# Mutating a nanobody against an aldo/keto reductase

Target, an aldo/keto reductase: MTCPPGGSLLVAGKTVSRLGLGTMRLAGPGNWGAPPDPAAALRLLRTAVGEGGVTHIDTADAYGPHTVEELIRRALHPYGDDLLVATKVGLIRPGPGVYEPLCRPAHLRHAVEASLRRLGCERLSLCYLHRVDAAVPLGDQLGALTDLRDEGKIAHIGLSRVSVEEIDRARALTPIAAVQNPMNLAQAHDEALEHCRRAHIPYVAYRPLGKGRLIGEGLPRVLGRLLDLGPHVALIPGTTREDHLLQLVRAARAARPAPPA

Starting nanobody, numbered sequentially along the chain: QVQLQESGGGLVQAGGSLRLSCAASGTIDSDDAMGWYRQAPGKEREFVAAIFWGGITGYADSVKGRFTISRDNAKNTVYLQMNSLKPEDTAVYYCAVDRDGDFEYLEDAYWGQGTQVTVSS

Structure prediction before any mutation:
């Protein structure tokens, strides 16, 4: 029985490793275009899910754009029942270095349907609203995702980069299965962390190690402290290097060793 | 802890050229993204150009072929060569550094004070 790195957490109806993998860096510099080394990126994804025991892969249609979702399909399809592949819609890429919310209902529908094709699935297990679009009423944005859930195209809806107030407004409209916000030990606390704990909502910390990749002896302690922020916390650090991925996995297992048999 | 100082702005006739410089102080590594944004009066700040790790560059469509971004890693300095300037290029130009390397969250980037570029017809 493989010990899930970082322990286990129920997210969007699946019990997954609390150490996941963020995939934005696989698009290469500027999060723009095809992976610079596609074979290495495929090996990285396969190693994470295989040897690494990672069962939470986080992506977005904005990554590349689109090219990371395509890469994930090539690496991991057909997806096992225990693997959560989460994606995001509602943030478009007009060019390198440019990110724009676009959450009109027609766009969200087209984006979700395109993600289904790119990932090779009939239902997104977890689809985040990537960024709330201030130009569109929240009910319209979430209504579009709710309609797609009712059609069987999305199983669970999440929110990315949101405040407590936005979480509460969204929950009044539809169940929210996960919240994804920036979190690392060097920066200020996020009020949404404790709010999600009280509401029994998984909190997915992205860029949990910040800039600069920690390696070596300090890594288990840092990951342990991040996981100690709460039992509802999952981590999605990113890397492009297989050896770094395996160091993260080893450190997460050290921070949360399996109980004796 | 990154401080940015732009220079090289000014008044120029349409069709002319300017070269902007931005010197960064503090700790910068080769994976940091460096770039230029601009803000015309009454408009939102917009992307102009960026240089990412590995020397990969990106440009706004409105400036492609006219502007060239470059970086001197030894001096922690980024440059914007602006040729064939048009009156619509008139703006305050801001230097930015993103330690995450992608400019996804502009509120987390480090910003200079800006330098005025005015292009007369």
């Amino acid at each position: 029985m493989t010990c899930p790195p970082g322990g286990s957490l129920l997210v969007a109806g699946k019990t997954v490793s609390r150490l996941g993998l963020g995939t934005m860096r696989l698009a290469g510099p500027g999060n723009w275009g095809a992976p610079p080394d596609p074979a290495a990126a495929l090996r990285l994804l396969r190693t994470a899910v295989g040897e690494g025991g990672v069962t939470h892969i986080d992506t977005a249609d904005a990554y590349g754009p689109h090219t990371v979702e395509e890469l994930i399909r090539r690496a991991l399809h057909p997806y096992g029942d225990d693997l959560l592949v989460a994606t995001k819609v509602g943030l478009i890429r007009p060019g390198p270095g440019v990110y724009e919310p676009l959450c009109r209902p027609a766009h969200l529908r087209h984006a979700v349907e395109a993600s289904l094709r790119r990932l090779g699935c009939e239902r997104l297990s977890l689809c985040y609203l990537h960024r709330v679009d201030a130009a569109v009423p929240l009910g319209d944005q979430l209504g579009a995702l709710t309609d797609l859930r009712d059609e069987g195209k999305i199983a669970h809806i999440g929110l990315s980069r949101v405040s407590v107030e936005e979480i509460d407004r969204a929950r009044a409209l539809t169940p929210i299965a996960a919240v994804q916000n920036p979190m690392n030990l060097a920066q200020a606390h996020d009020e949404a962390l404790e709010h999600c704990r009280r509401a029994h909502i998984p909190y997915v910390a992205y860029r949990p190690l910040g800039k600069g990749r920690l390696i070596g002896e300090g890594l288990p302690r840092v990951l342990g402290r991040l996981l100690d922020l709460g039992p509802h916390v999952a981590l999605i650090p990113g890397t492009t290097r297989e050896d770094h991925l395996l160091q993260l996995v080893r450190a997460a297992r050290a921070a949360r060793p399996a109980p004796p048999a | 802890q990154v401080q940015l100082q732009e220079s090289g702005g000014g008044l120029v006739q349409a069709g002319g050229s300017l070269r902007l410089s931005c010197a960064a102080s503090g700790t910068i590594d080769s994976d940091d993204a460096m770039g230029w944004y601009r803000q015309a009066p009454g408009k939102e700040r917009e992307f102009v150009a960026a240089i990412f790790w590995g020397g990969i560059t990106g440009y706004a469509d409105s400036v492609k072929g006219r502007f060239t971004i470059s970086r001197d890693n030894a001096k922690n300095t980024v440059y914007l060569q602006m040729n064939s300037l048009k009156p619509e290029d008139t703006a305050v130009y801001y230097c930015a550094v993103d330690r995450d390397g992608d400019f996804e969250y502009l509120e987390d980037a480090y910003w200079g004070q800006g330098t005025q570029v005015t292009v007369s017809s």

Plausible as they may seem, all structures and binding effects here are computed predictions, not measurements.

1. Q: Does D100Y, in the binder's CDR3, cost any binding relative to the template (the best design so far)?

A: Yes, binding is predicted to fall. Asp100 packs against the target's Arg207 and forms a salt bridge with it. Tyrosine is bulkier and uncharged, and the mutant cannot be placed reliably on the target, so its contacts are unknown.

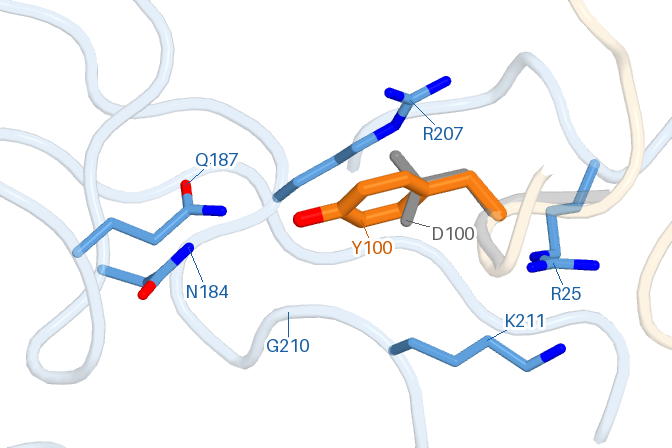
D100Y overlaid on the template's pose near target Arg25, Arg207 and Lys211, with the old side chain gray, the new one orange and target residues blue. Only one of the repeated predictions is pictured each time, with dashes for its possible hydrogen bonds; some don't hold up in repeat predictions, and the text doesn't count them.

2. Q: W53R, in CDR2: keep or toss?

A: Keep; predicted binding improves, and this mutant becomes the template. Trp53 rests on the target's Gly28 and Pro29, whereas Arg53 holds only Pro29 and sits near the like-charged Arg25. The binder's Phe52 and Asp102 gain contacts with target Gly97 and Gly30, respectively, while its Asp32 and Asp100 lose salt bridges to Lys211 and Arg207. These mixed changes do not clearly explain the gain.

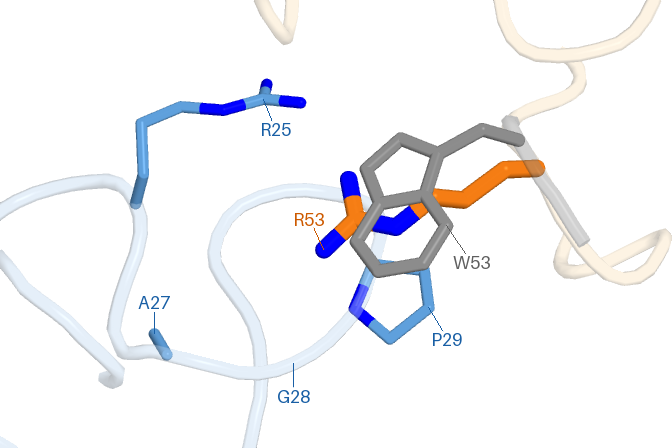
W53R beside target Arg25, Gly28 and Pro29.

3. Q: Does R99P, in CDR3, strengthen binding?

A: No, predicted binding stays about the same, and the template stands. Arg99 hydrogen-bonds with the target's Arg207 and Lys211, while proline keeps only the packing on Lys211. The binder's Asp100 regains its salt bridge to Arg207, which may offset the loss.

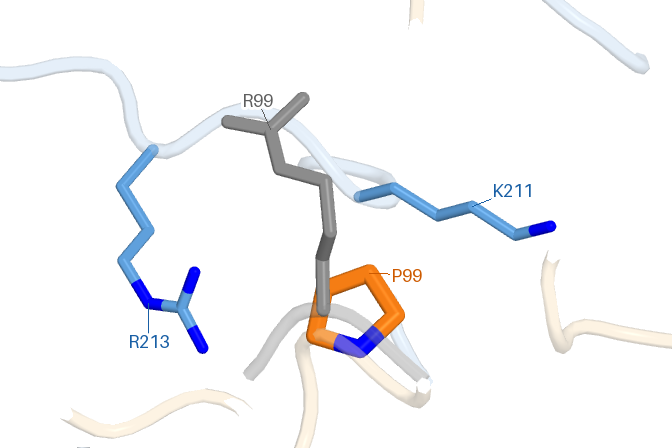
R99P with target Lys211 and Arg213.

4. Q: Which is predicted to bind more tightly, the D100E mutant or the template?

A: Neither; they look equivalent, so Asp100 stays. In this template it forms a salt bridge with target Arg25 and a backbone hydrogen bond with Arg207. Glu100 instead packs on Arg207 and bonds to Arg25 through its backbone. Keeping a negative charge among these arginines may matter more than the exact pairing.

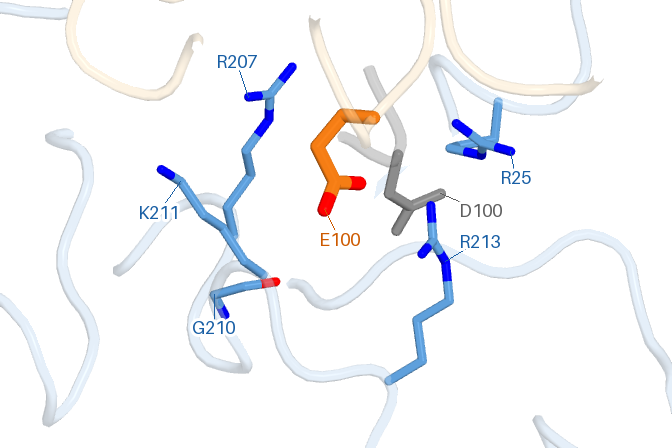
D100E among target Arg25, Arg207 and Lys211.

5. Q: Does the CDR2 mutant T57N outperform the template?

A: No, they are predicted to perform alike, and Thr57 remains. Threonine only grazes the target's Pro96, and asparagine makes no lasting contact, so little seems to be at stake.

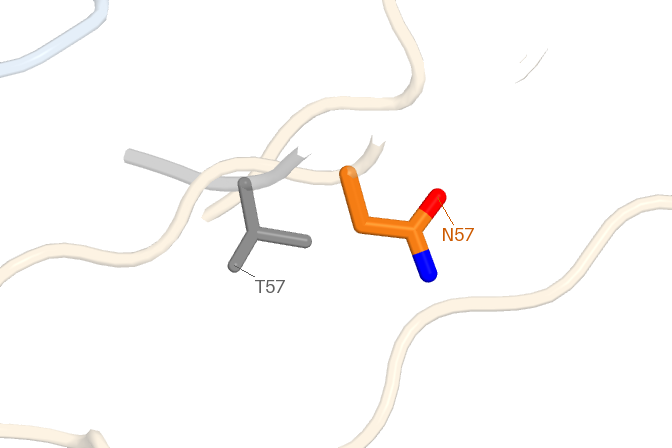
T57N, with no target residue near enough to draw.

6. Q: Does D98E, in CDR3, improve binding, or is it a liability?

A: It is a predicted liability and is dropped. Asp98 forms salt bridges with both Arg207 and Lys211 of the target, but Glu98 keeps only Arg207. The charge is unchanged, so the extra methylene probably places the carboxylate less well.

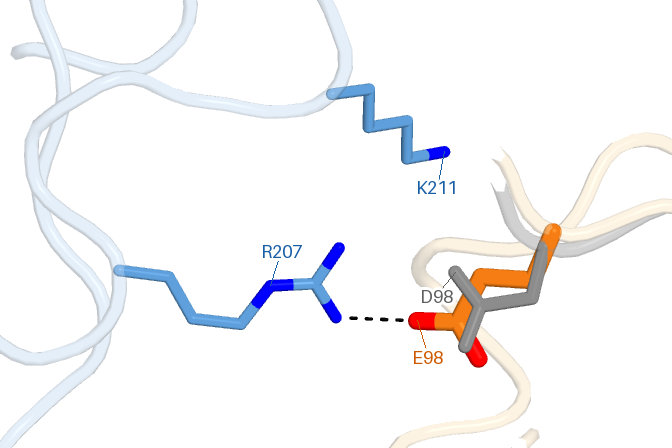
D98E with target Arg207 and Lys211.

7. Q: Does I56F, in CDR2, cost any binding?

A: No, predicted binding rises sharply, making this the new template. Ile56 packs on the target's Pro29 and Pro96, and Phe56 keeps both while also reaching Trp32. Aromatic rings pack well against proline and tryptophan, so the larger side chain likely covers this nonpolar patch more fully.

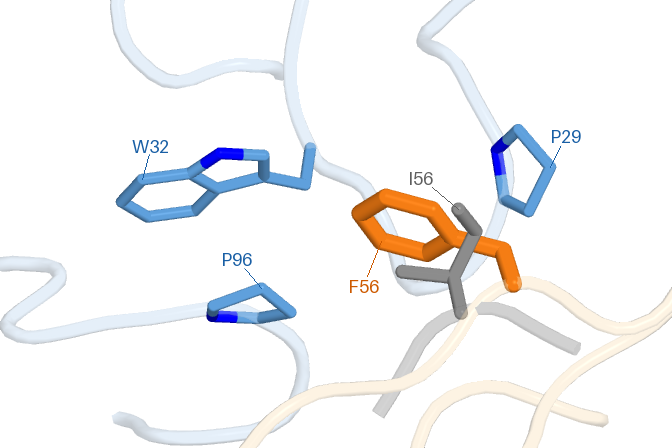
I56F with target Pro29, Trp32 and Pro96.

8. Q: D31G, in CDR1: keep or toss?

A: Toss; predicted binding worsens. Neither residue contacts the target consistently, and the binder's Asp29 even gains a salt bridge to target Lys211, so contacts do not explain the result. Glycine may loosen the loop, or the lost negative charge may matter at a distance.

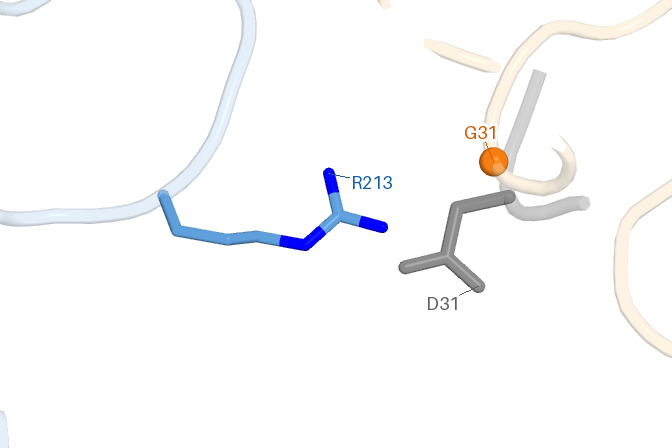
D31G near target Arg213.

9. Q: Does R99P strengthen binding now that the template carries Phe56?

A: No, predicted binding again holds about level, and Arg99 stays. Here arginine packs on the target's Lys211, bringing two positive charges together, while proline merely brushes Lys211 and Arg213. Lost packing and relieved repulsion may cancel.

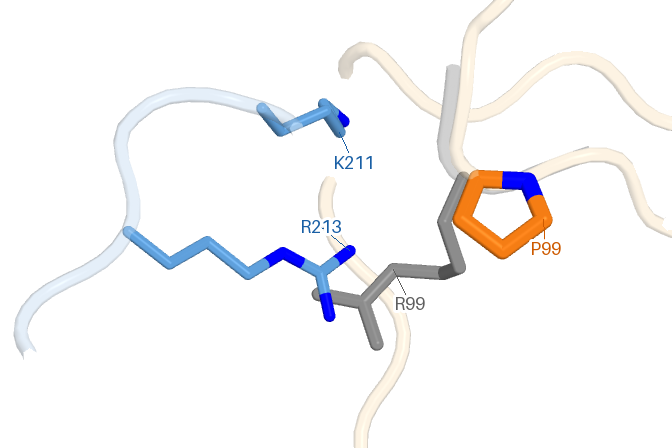
R99P in the Phe56 template, with target Lys211 and Arg213.

10. Q: Which is predicted to bind more tightly, the CDR1 mutant S30D or the template?

A: Neither, so Ser30 is retained. Neither serine nor aspartate has a stable target contact. Elsewhere, the binder's Asp98 and Asp100 gain salt bridges to target Lys211 and Arg25, and its Glu104 loses a hydrogen bond to His130, with no evident net benefit.

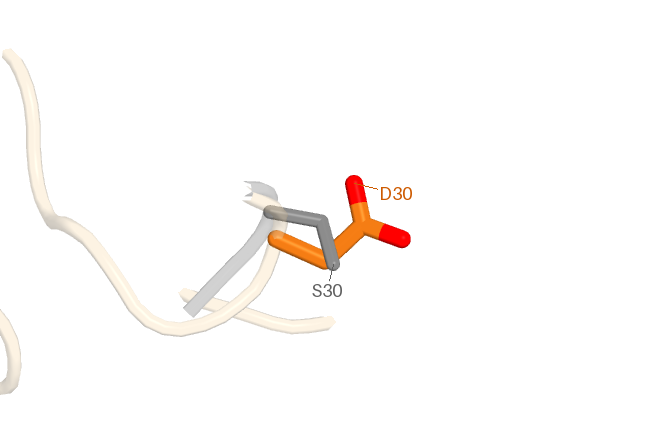
S30D, with no target residue within drawing range.

11. Q: Does the CDR2 mutant F52Y outperform the template?

A: No, it is predicted to underperform badly and is discarded. Phe52 lies against two target loops, at Pro29 and Gly30 and at Pro96 and Gly97. Tyr52 keeps only the first pair, and the binder's Phe56 loses Trp32 and Pro96, although framework Phe47 picks up Pro96 and Gly97. The added hydroxyl probably fits poorly in this snug, nonpolar space.

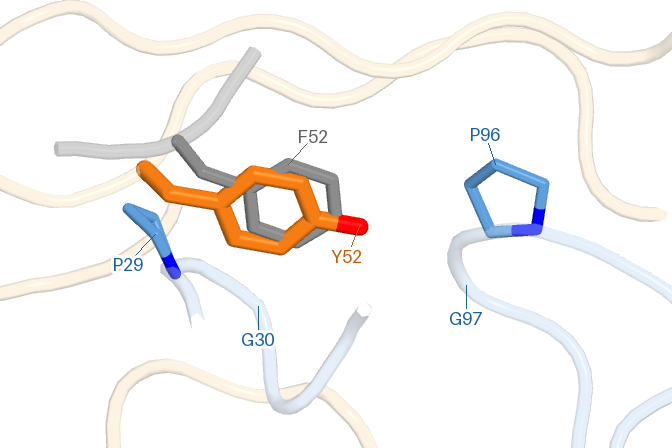
F52Y with target Pro29, Gly30, Pro96 and Gly97.

12. Q: Does D100Q improve binding, or is it a liability?

A: It is a large predicted liability and is rejected. In the current template, Asp100 packs on target Arg207 and forms a salt bridge with it, while Gln100 keeps only the packing. Similarly sized glutamate was tolerated in an earlier template, which points to the missing charge as the cause.

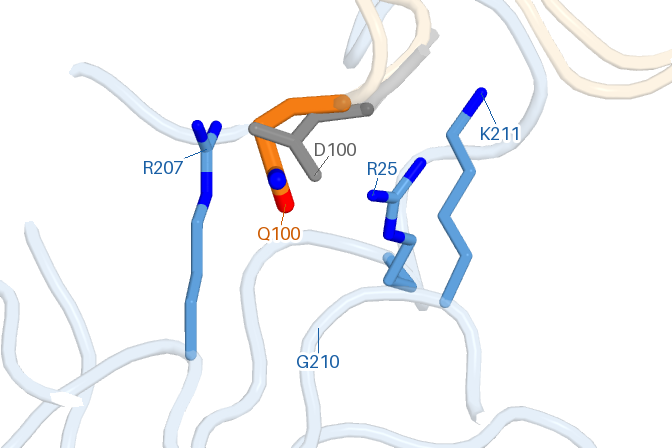
D100Q near target Arg25, Arg207 and Lys211.

13. Q: Does D108I, in CDR3, cost any binding?

A: Yes, predicted binding drops, so Asp108 stays. Its salt bridge to the target's Arg161 disappears, and nonpolar isoleucine finds no steady partner. The binder's Glu104 also loses hydrogen bonds to target His130 and Arg131, and new salt bridges from its Asp98 and Asp100 apparently fail to compensate.

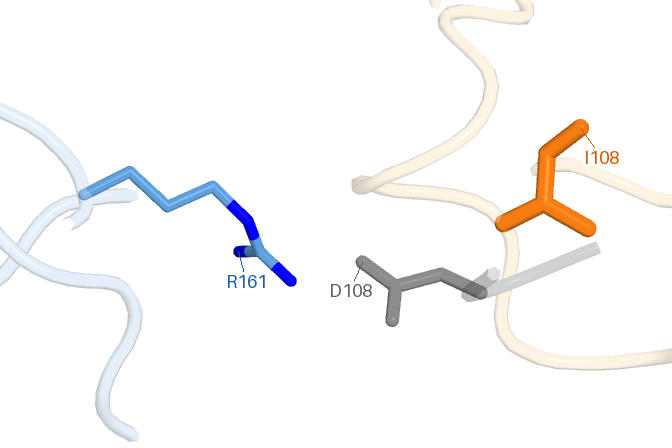
D108I beside target Arg161.

14. Q: D100W: keep or toss?

A: Toss; predicted binding worsens greatly. Trp100 packs on the target's Arg207 and Gly210 but cannot replace aspartate's salt bridge. The pose shifts, and the binder's Arg53 and Glu104 lose contact with target Pro29 and His130. Added bulk appears to be no substitute for charge here.

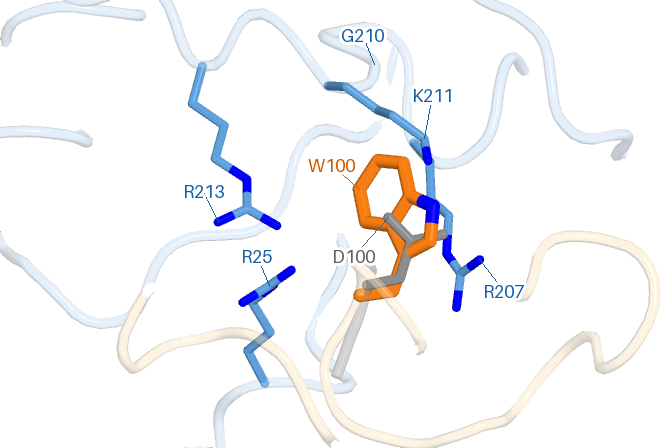
D100W near target Arg207, Gly210 and Lys211.

15. Q: Does D102Q, in CDR3, strengthen binding?

A: No, predicted binding weakens, and Asp102 is kept. Aspartate packs on target Met24, bonds through its backbone to Tyr99 and forms a salt bridge with Arg207. Gln102 retains Met24 but trades the other two for hydrogen bonds to the backbone of Gly30 and Asn31. These neutral bonds seem worth less than the charge pair.

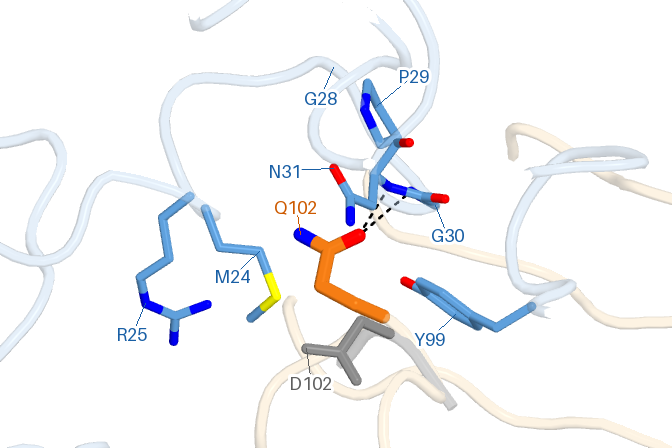
D102Q with target Met24, Gly30, Asn31 and Tyr99.

16. Q: Which is predicted to bind more tightly, the CDR1 mutant D29E or the template?

A: Neither; they look equivalent, and the template is unchanged. Asp29 pairs with the target's Arg213, whereas Glu29 pairs with Lys211, and the binder's Glu104 loses its salt bridge to Arg207. Either acid seems able to find a partner on this basic loop.

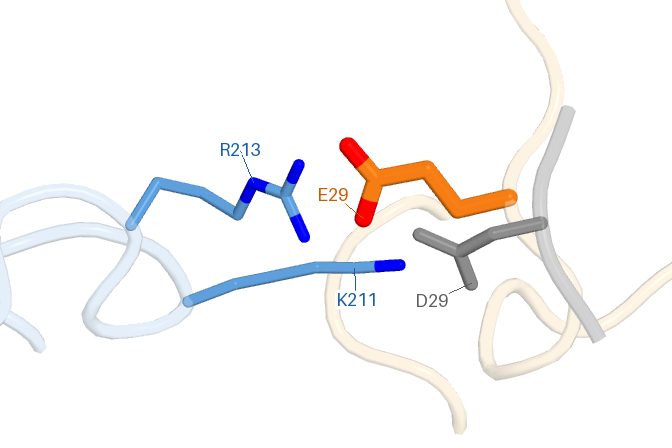
D29E with target Lys211 and Arg213.

17. Q: Does the F52S mutant outperform the template?

A: No, it is predicted to do far worse and is not adopted. Phe52 spans the target's Pro29, Gly30, Pro96 and Gly97, while the serine mutant yields no dependable pose. A small polar side chain presumably leaves the space between these loops unfilled.

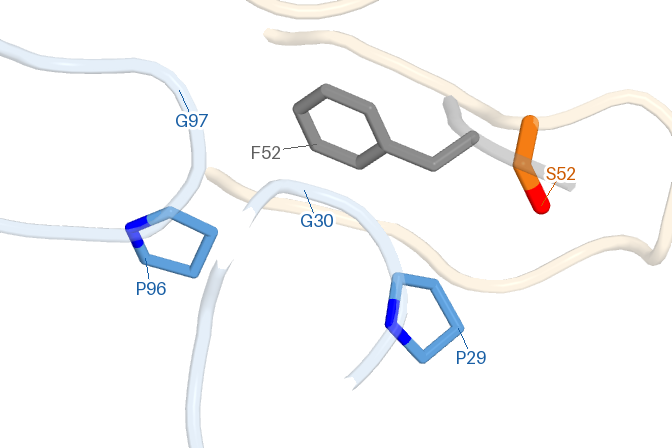
F52S overlaid on the template's pose, with target Pro29, Gly30, Pro96 and Gly97.

The best design carries W53R and I56F. It has a confidently modelled interface and is predicted to bind far better than the starting nanobody.

Final sequence: QVQLQESGGGLVQAGGSLRLSCAASGTIDSDDAMGWYRQAPGKEREFVAAIFRGGFTGYADSVKGRFTISRDNAKNTVYLQMNSLKPEDTAVYYCAVDRDGDFEYLEDAYWGQGTQVTVSS

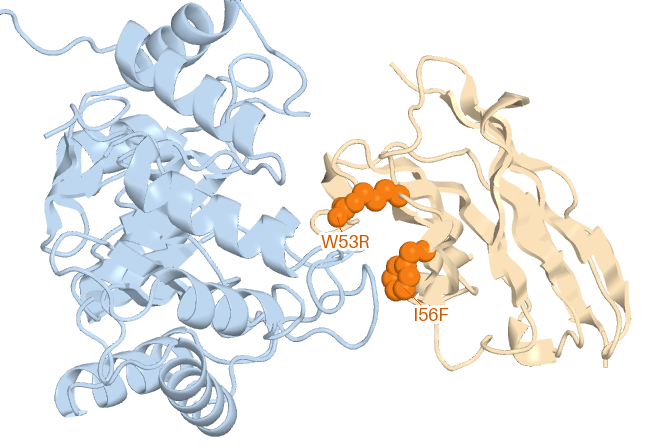
The final complex, with the target pale blue, the binder pale orange and the side chains that differ from the start as orange spheres.

Against the target's nonpolar patch of Pro29, Gly30, Trp32, Pro96 and Gly97, the predictions favor phenylalanine at binder positions 52 and 56. Position 52 is exacting, and both tyrosine and serine are best avoided. Arginine is preferred to tryptophan at 53, for reasons that remain unclear.

Against the target's basic surface, they favor acidic CDR3 side chains: aspartate or glutamate at 100 and aspartate at 102 facing Arg207, and aspartate at 108 facing Arg161. The binder's Glu104, Tyr105 and Glu107 also contact this region but were never mutated. Aspartate is preferred to glutamate at 98 and to glycine at 31, although neither position makes a steady contact in the final model.

Binder positions 29, 30, 57 and 99 tolerate the substitutions tried. Above all, the predictions argue against disturbing Phe52 or trading a CDR3 aspartate for a neutral residue, even one that adds packing or hydrogen bonds.